# Side-chain replacements in a minibinder against a DinB-like protein

The target was a DinB-like domain-containing protein from Gammaproteobacteria.

Target sequence: MPHPVTYCSQEMLEQGERLLRDLPADAYSAVPPGGGSTIGQHIRHMLDHYQCLMNAEHGRVDYDVRHRGSVVETDIGTARALIADLLAWVRTLDDEALSQAIVVRSEVSLCRTVCAEVGSTIGRELMFLSSHMVHHQAIVALIAKSLSVPVEPGLGLAPATRSYLRAVG

Starting binder sequence: SNYGDITDEDVEFLEEALEYLLEERARGGDPFFIEQLIIFAESLLKYAETGEANFTPQYAQDMLEFIQDYFENN

Predicted complex (target, then binder):
């Protein structure tokens, strides 16, 4: 049984895989109506964060590392392969792995170039990623709908929102 | 009067939301996500004023609802 801390991340990655399986290549790279980032750019942004955590070297994570213009933004096959790698990794995480200590580096000032490092765990970072990355899936669902691509119900809804909707009807 | 199904109340909401989003961008957070919301709000305000859009009225409503939901949950 997968550890409960991984549920949202697995569900989001699986939903992303299902969307990309049937998504036309031109829709993946299309600038959305009204402007902004493409589906591919939002997917790359999400996957970059998960990949940073999966590939943490010497227990260190820096989410400010950017892979702009990577093939992930334009090639659905590459994006789906990365999702498969991330799913395989997330599914291996047990209590011991999730409790593993890591150091997170980030910029901490609005007007100065100052970085700081703080302690965290793999499990805490997965919870952070799943709560933040769901917003990008919500945007992806919106863009796909605008391009007349079918999307599964609930794509981009956070766990608490889905629980509330189930409780109130 | 405004174009599409964008009411005067919606315009007032969008103007307040845009002001808040610009401040939120300055405070940090996920700038990639916040930039997308700013673009949605600006596009809706332009559509309400001019009627010009490369999106349907339904998509305009979908974008508006997305912004409203963000403010209800944040």
């Amino acid at each position: 049984m997968p550890h409960p801390v991984t549920y949202c991340s697995q569900e989001m990655l699986e939903q992303g895989e299902r969307l990309l399986r049937d998504l036309p290549a031109d829709a993946y790279s299309a600038v959305p109506p009204g402007g902004g980032s493409t589906i591919g750019q939002h997917i790359r942004h999400m996957l970059d964060h998960y990949q940073c955590l999966m590939n943490a070297e010497h227990g260190r994570v820096d989410y400010d590392v950017r892979h702009r213009g990577s093939v992930v933004e334009t090639d659905i096959g590459t994006a789906r392969a990365l999702i498969a790698d991330l799913l395989a990794w997330v599914r291996t995480l047990d209590d011991e792995a999730l409790s593993q200590a890591i150091v997170v580096r980030s910029e901490v000032s609005l007007c100065r170039t100052v970085c700081a490092e703080v302690g965290s765990t793999i499990g805490r970072e997965l919870m952070f990623l799943s709560s933040h990355m769901v917003h990008h899936q919500a945007i992806v669902a919106l863009i796909a709908k605008s391009l007349s691509v079918p999307v599964e119900p609930g794509l981009g809804l956070a766990p608490a929102t889905r629980s509330y909707l189930r409780a109130v009807g | 009067s405004n174009y599409g199904d964008i009411t005067d109340e919606d315009v007032e909401f969008l103007e307040e939301a845009l002001e808040y989003l610009l401040e939120e961008r300055a405070r940090g957070g996920d700038p990639f996500f916040i930039e997308q919301l700013i673009i949605f709000a600006e596009s809706l305000l332009k559509y309400a004023e001019t009627g010009e859009a490369n999106f349907t009225p339904q998509y305009a409503q979908d974008m508006l609802e997305f912004i409203q939901d963000y403010f209800e949950n944040n």

All structures and binding effects described here were predicted computationally, and none is an experimental finding.

## F32Y

The first replacement added a hydroxyl to Phe32, which lay in binder helix 2 against target Ser37, Gln41, His42, His45 and His136. Under F32Y, predicted binding was essentially unaffected, and the starting sequence remained the working design. Tyr32 formed a hydrogen bond to target Arg44 but lost contact with His42 and His136, changes that may have offset each other.

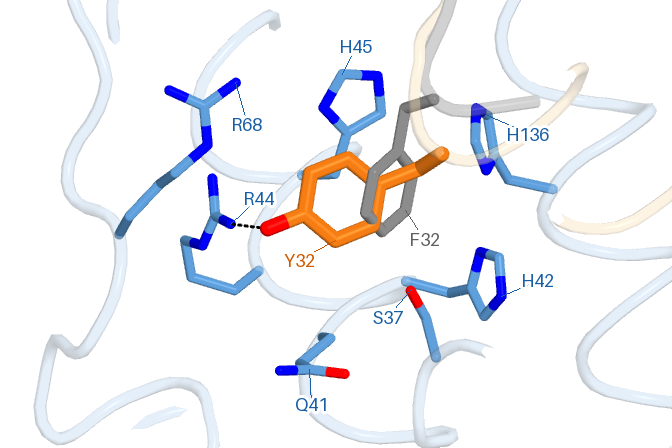
F32Y near target His42, Arg44, His45 and His136, with the old side chain gray, the new one orange and target residues blue. The close-ups each come from a single predicted structure, whose polar contacts are dashed; a bond that most other predictions lack is treated as absent in the text.

## A26T and F32Y

This variant paired the same tyrosine with a replacement of Ala26, which grazed target Leu110 from binder helix 1. It was predicted to bind on par with the working design and was set aside. Thr26 also only brushed Leu110, while Tyr32 again traded histidine contacts for the bond to target Arg44.

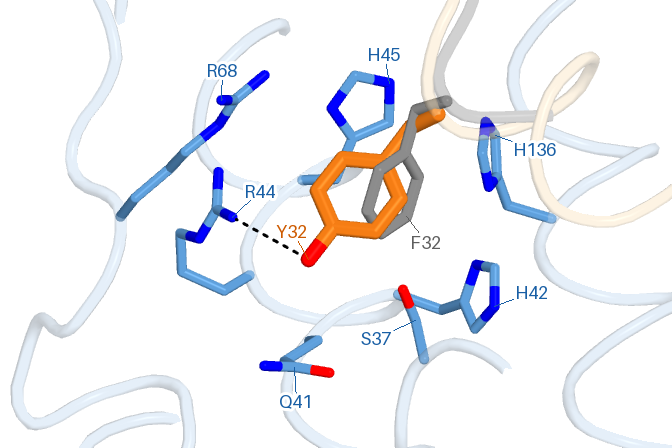
F32Y in the A26T variant, with target Gln41, Arg44 and His45.

## A26M and F32S

Binder Ala26, at the edge of target Leu110, was lengthened, and Phe32 lost the ring that met the target histidines. For predicted binding, the pair was neutral, and it was not retained. Met26 scarcely reached Leu110, and Ser32 hydrogen-bonded to target His45. That bond may have compensated for lost packing, suggesting that an aromatic ring was dispensable here.

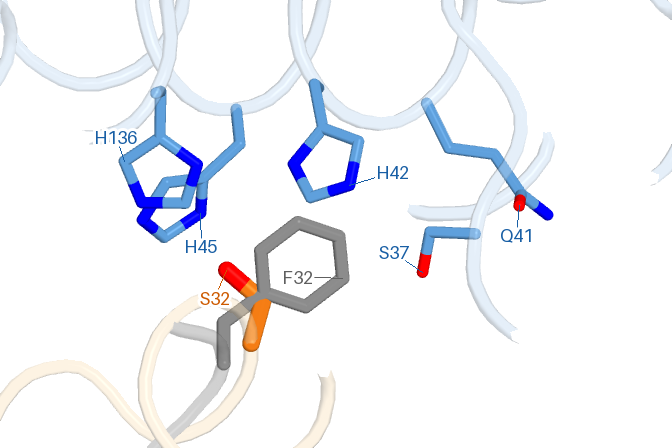
F32S beside target Gln41, His42, His45 and His136.

## R27W and F33N

Arg27 in binder helix 1 lightly touched target Leu110, and Phe33 in helix 2 rested against target His135 and Ile139. Following both replacements, predicted affinity decreased, so the working design stood. Trp27 settled against Leu110, while Asn33 left the phenylalanine's partners and bonded to target His136. Binder Asp30 also lost its hydrogen bond to target His45. These losses plausibly outweighed the gains, although neither replacement was isolated.

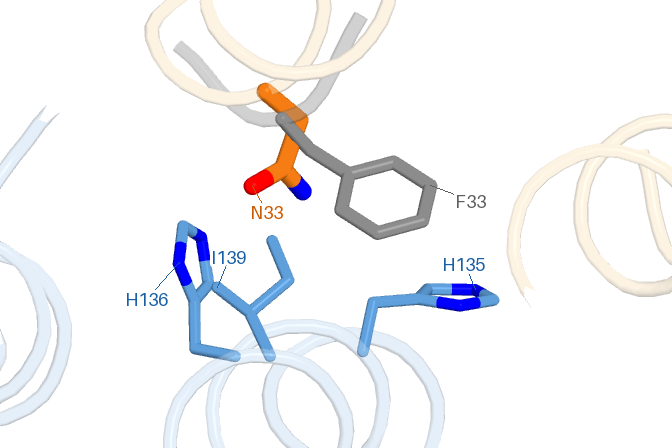
F33N with target His135, His136 and Ile139.

## F32M

Binder Phe32, in contact with target Ser37, Gln41, His42, His45 and His136, became methionine. Introducing F32M improved predicted binding, and this variant became the working design. Met32 kept all those partners except Ser37, and binder Asp30 gained close contact with His136. A flexible, unbranched side chain may have fitted among the histidines more easily than a rigid ring, while preserving packing that serine could not.

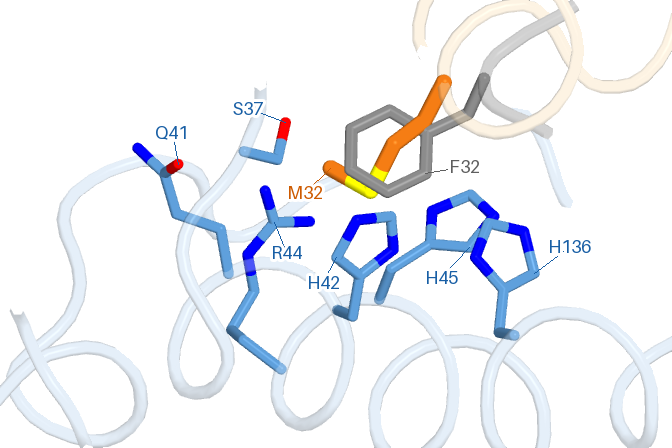
F32M among target Gln41, His42, His45 and His136.

## R27W and Y59H

Binder Arg27 now lay against target Leu110, and Tyr59 in helix 3 contacted target Pro33, Leu142 and Ser146. Together, the replacements favored predicted binding, and both were carried forward. Trp27 and His59 kept those contacts, and His59 added a hydrogen bond to the Pro33 backbone. Binder Phe40, Ser43 and Met63 also gained contact with target Gly34. A closer fit to this target loop was a likely reason, but the credit could not be divided.

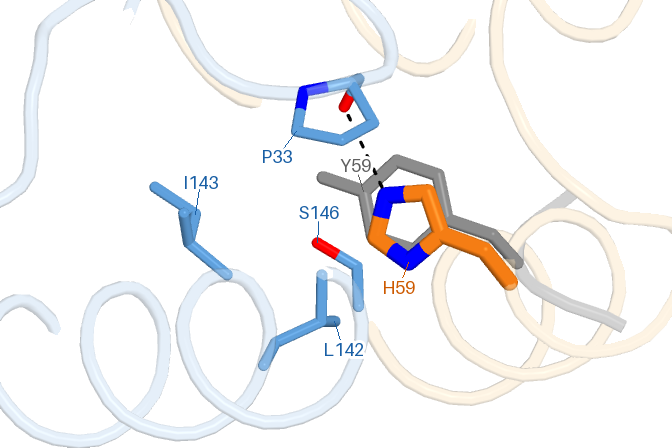
Y59H with target Pro33, Leu142 and Ser146.

## F55T and E72R

Phe55, in a binder loop, covered target Pro33 and Gly34, whereas Glu72 in helix 3 had no stable target partner. Under F55T and E72R, predicted binding was worse, and both were discarded. Thr55 only skimmed Pro33, Arg72 stayed unengaged, and binder Phe40 lost contact with Gly34. The small polar threonine probably could not replace the broad surface that an aromatic ring offered to proline and glycine.

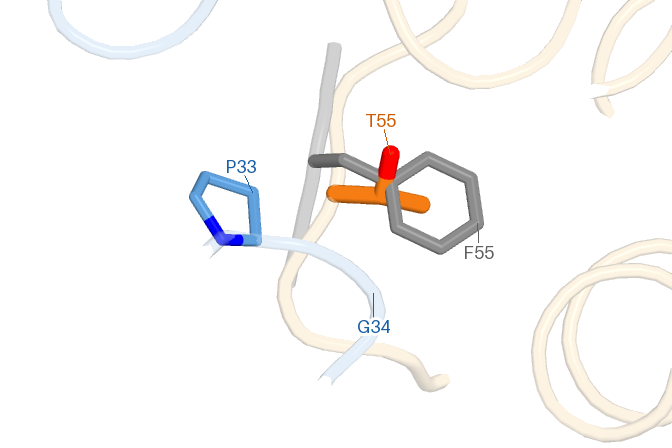
F55T beside target Pro33 and Gly34.

## Q58E

Gln58 in binder helix 3 made no persistent target contact. The glutamate variant was predicted to bind about as tightly as the working design, which was left unchanged. Both Glu58 and binder Asp62 gained salt bridges to target Lys145. The new contacts did not explain the neutral result, although the cost of removing water from charged groups may have cancelled their attraction.

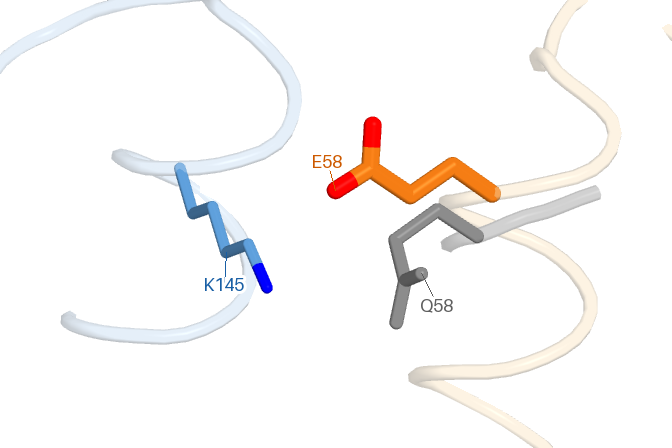
Q58E with target Lys145.

## M32I and F33D

In binder helix 2, Met32 met target Gln41, His42, His45 and His136, while Phe33 met His135 and Ile139. For predicted binding, replacing both was strongly detrimental, and the variant was dropped. Ile32 gained target Ser37 but lost His136, and Asp33 touched His135 and His136 but not Ile139. Lost hydrophobic cover and a new negative charge near binder Asp30 were plausible causes, as was the branched shape of isoleucine.

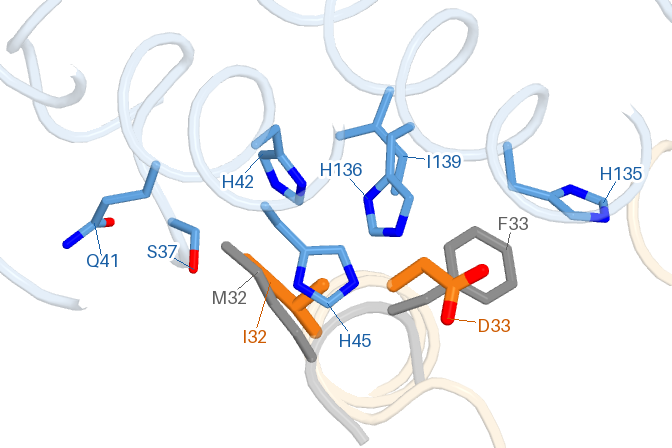
M32I and F33D with target His42, His45, His135, His136 and Ile139.

## Q36L and F40Y

Gln36 in binder helix 2 hydrogen-bonded to target His42 and the backbone of Gly35 and Ser37. One turn along, Phe40 contacted target Gly34 and Leu142. Predicted affinity fell sharply following the two replacements, and neither was kept. Leu36 touched only target Ile139, Tyr40 retained only Leu142, and the bond from binder Asp30 to target His45 disappeared. Leucine's inability to form glutamine's side-chain hydrogen bonds probably mattered, although the tyrosine may have contributed.

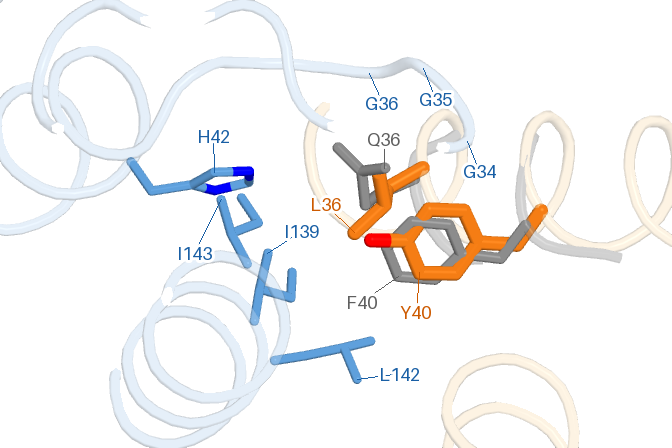
Q36L and F40Y with target Gly34, Gly35, His42, Ile139 and Leu142.

## N54G and N73H

Binder loop residue Asn54 touched target Pro33 and bonded to the Gly34 backbone, while Asn73 in helix 3 had no lasting contact. Introducing both replacements brought a decline in predicted binding, leaving the working design in place. Gly54 hardly reached Pro33, and His73 found no partner. Binder His59 lost its bond to Pro33, and Phe40 and Met63 lost contact with Gly34, suggesting that Asn54 had helped position the target loop.

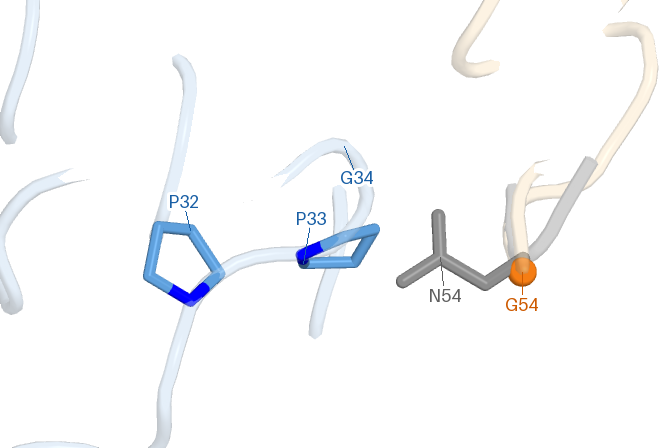
N54G beside target Pro32, Pro33 and Gly34.

## Q36M and F66Y

This variant replaced binder Gln36, which bridged the target loop and His42, and Phe66, which lay in helix 3 against target Ala138, Ile139 and Leu142. The pair disfavored predicted binding and was not adopted. Met36 contacted target Gly36, Ser37, Ile139 and Ile143 without hydrogen bonds, and Tyr66 lost Ile139. Binder Asp30 again lost its bond to target His45. New nonpolar contacts apparently did not make up for the polar network, though the two effects were not separated.

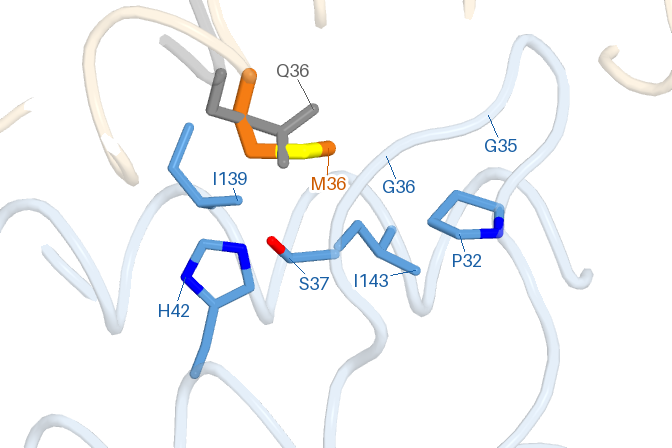
Q36M with target Gly35, Gly36, Ser37, His42, Ile139 and Ile143.

## W27N

Binder Trp27, resting on target Leu110, became a much smaller asparagine. Under W27N, predicted binding was little changed, and tryptophan stayed in the working design. Asn27 still contacted Leu110, and binder Asp62 gained a salt bridge to target Lys145. This position therefore appeared not to require a large aromatic group.

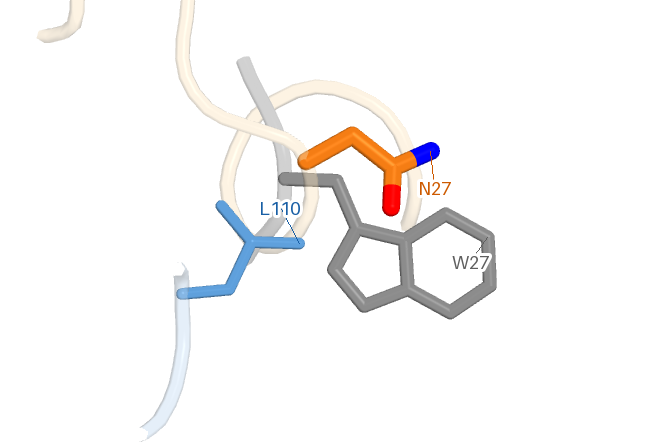
W27N beside target Leu110.

## D30H and Q36Y

Asp30, in the binder loop before helix 2, hydrogen-bonded to target His45 and His136, and Gln36 bonded to target Gly35, Ser37 and His42. With both replaced, the binder was predicted to bind far more loosely, and the variant was rejected. No reliable binding geometry emerged, so new contacts could not be assigned. Exchanging both hydrogen-bonding groups for bulkier rings may have left the binder without its main anchors.

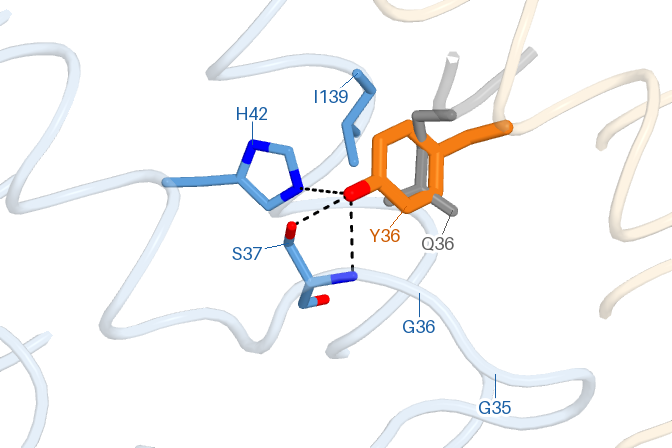
Q36Y with target Gly35, Gly36, Ser37, His42 and Ile139.

## W27R and M63R

Binder Trp27 contacted target Leu110, and Met63 in helix 3 contacted target Gly34. For predicted binding, arginine at both sites was detrimental, and neither was retained. Arg27 only grazed Leu110, while Arg63 bonded to target Ser146 and the Pro33 backbone. Binder Phe40 lost target Gly34 and Leu142, and binder Ser43 lost its bond to Gly34. The long, charged Arg63 may have disturbed its neighbours, with weaker contact at position 27 possibly adding to the cost.

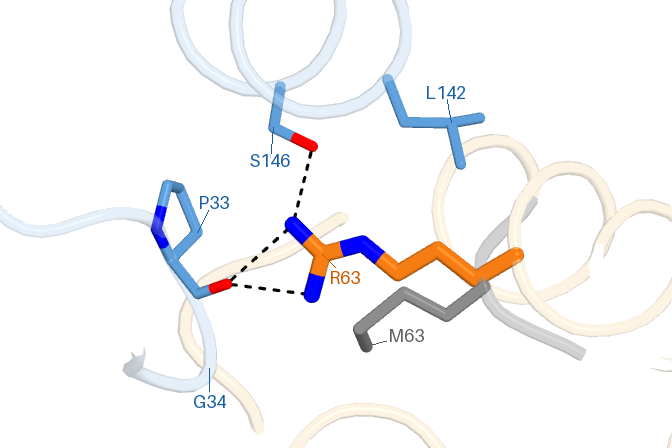
M63R with target Pro33, Gly34, Leu142 and Ser146.

## F40W and Q58E

Binder Phe40 lay against target Gly34 and Leu142, and Gln58 had no regular partner. Together, the replacements favored predicted binding and entered the working design. Trp40 kept both contacts and also reached target Ile139, while Glu58 and binder Asp62 formed salt bridges with target Lys145. Because Q58E alone had been neutral, fuller packing by the larger ring was the likelier source of the gain, though it may have depended on the glutamate.

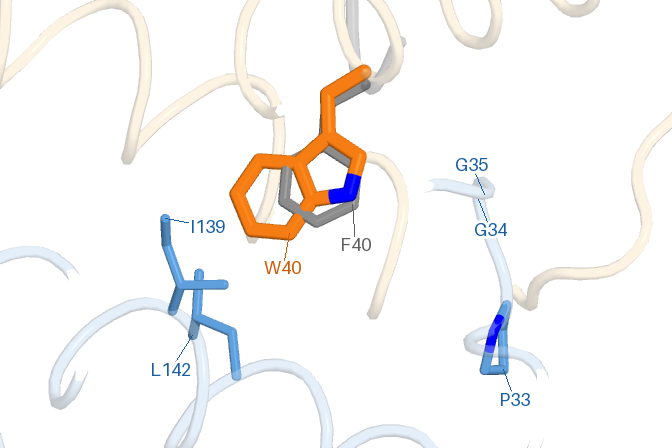
F40W with target Gly34, Ile139 and Leu142.

## M32F and D62Q

Binder Met32 sat among the target histidines, and Asp62 in helix 3 touched target Leu142 and paired with Lys145. Following these replacements, predicted affinity decreased greatly, and the working design was kept. Phe32 recovered its original contacts, but binder Asp30 lost its packing against target His136. Gln62 touched only Leu142, and the salt bridge from binder Glu58 vanished as well. Reversing the favorable F32M replacement and losing the charge pairing probably both contributed.

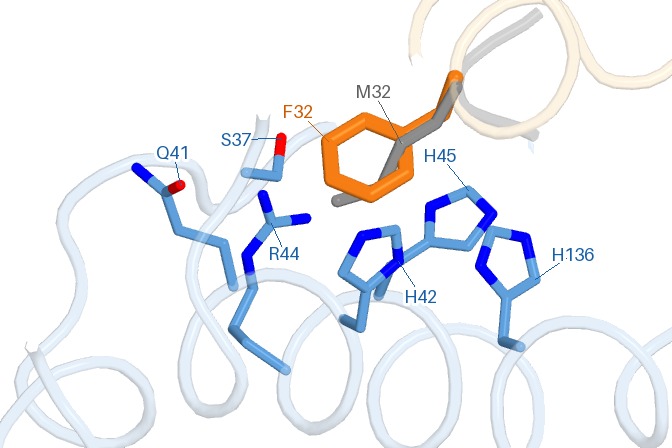
M32F among target Ser37, Gln41, His42, His45 and His136.

## L22E

Leu22 in binder helix 1 had no sustained contact with the target. Introducing L22E produced no clear shift in predicted binding, and it was not carried forward. Glu22 was equally unengaged, consistent with a position outside the interface.

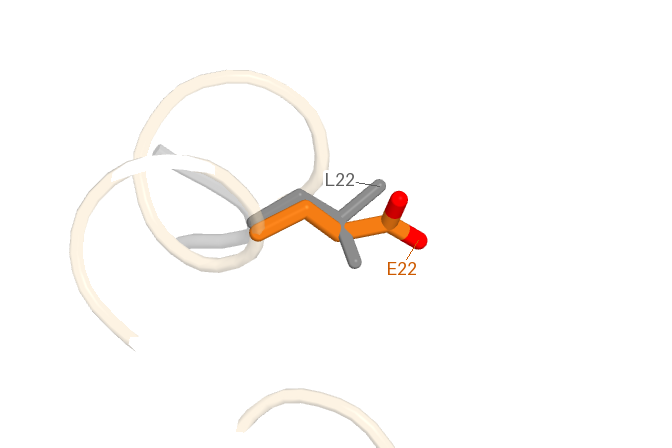
L22E, with no target residue near enough to be drawn.

## The final design and what the target favored

The best design overall arose from the F40W and Q58E variant and also carried R27W, F32M and Y59H. It was predicted to bind far better than the starting design, with a confidently modelled interface.

Final binder sequence: SNYGDITDEDVEFLEEALEYLLEERAWGGDPMFIEQLIIWAESLLKYAETGEANFTPEHAQDMLEFIQDYFENN

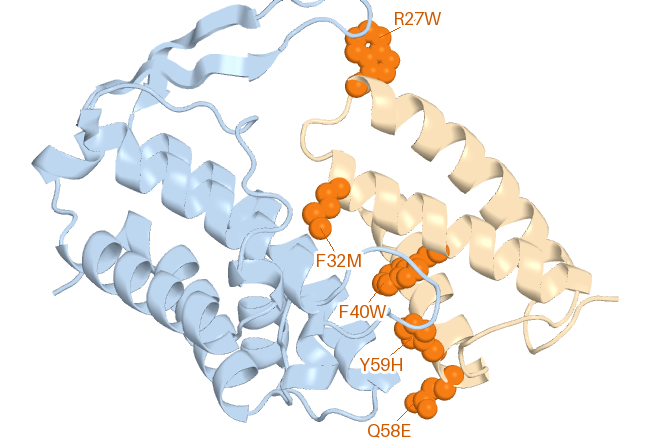
The final complex, with the target pale blue, the binder pale orange and side chains that differ from the start shown as orange spheres.

The predictions favored polar anchors surrounded by hydrophobic packing. Binder Asp30 bonded to target His45 and His136, and binder Gln36 linked target His42 to the backbone of the glycine-rich loop. Beside them, flexible methionine did best at binder position 32, while aromatic Phe33, Trp40 and Phe66 covered the target helix around Ile139 and Leu142.

The target loop from Pro33 to Gly36 offered mostly backbone, which suited hydrogen bonds from binder Ser43, Asn54 and His59 and nonpolar cover from Ile39, Phe55 and Met63. Acidic residues at binder positions 58 and 62 complemented target Lys145, although Glu58 alone brought no predicted gain. Binder positions 22 and 26 appeared tolerant, and position 27 accepted asparagine as well as tryptophan.

The predictions argued against replacing Asp30 or Gln36 with rings, making position 36 hydrophobic, putting small polar residues at 33 or 55, removing the Asn54 side chain, neutralizing Asp62 or placing arginine at 63. Each of these cautions came from a variant with two replacements and so remained an inference about the individual position.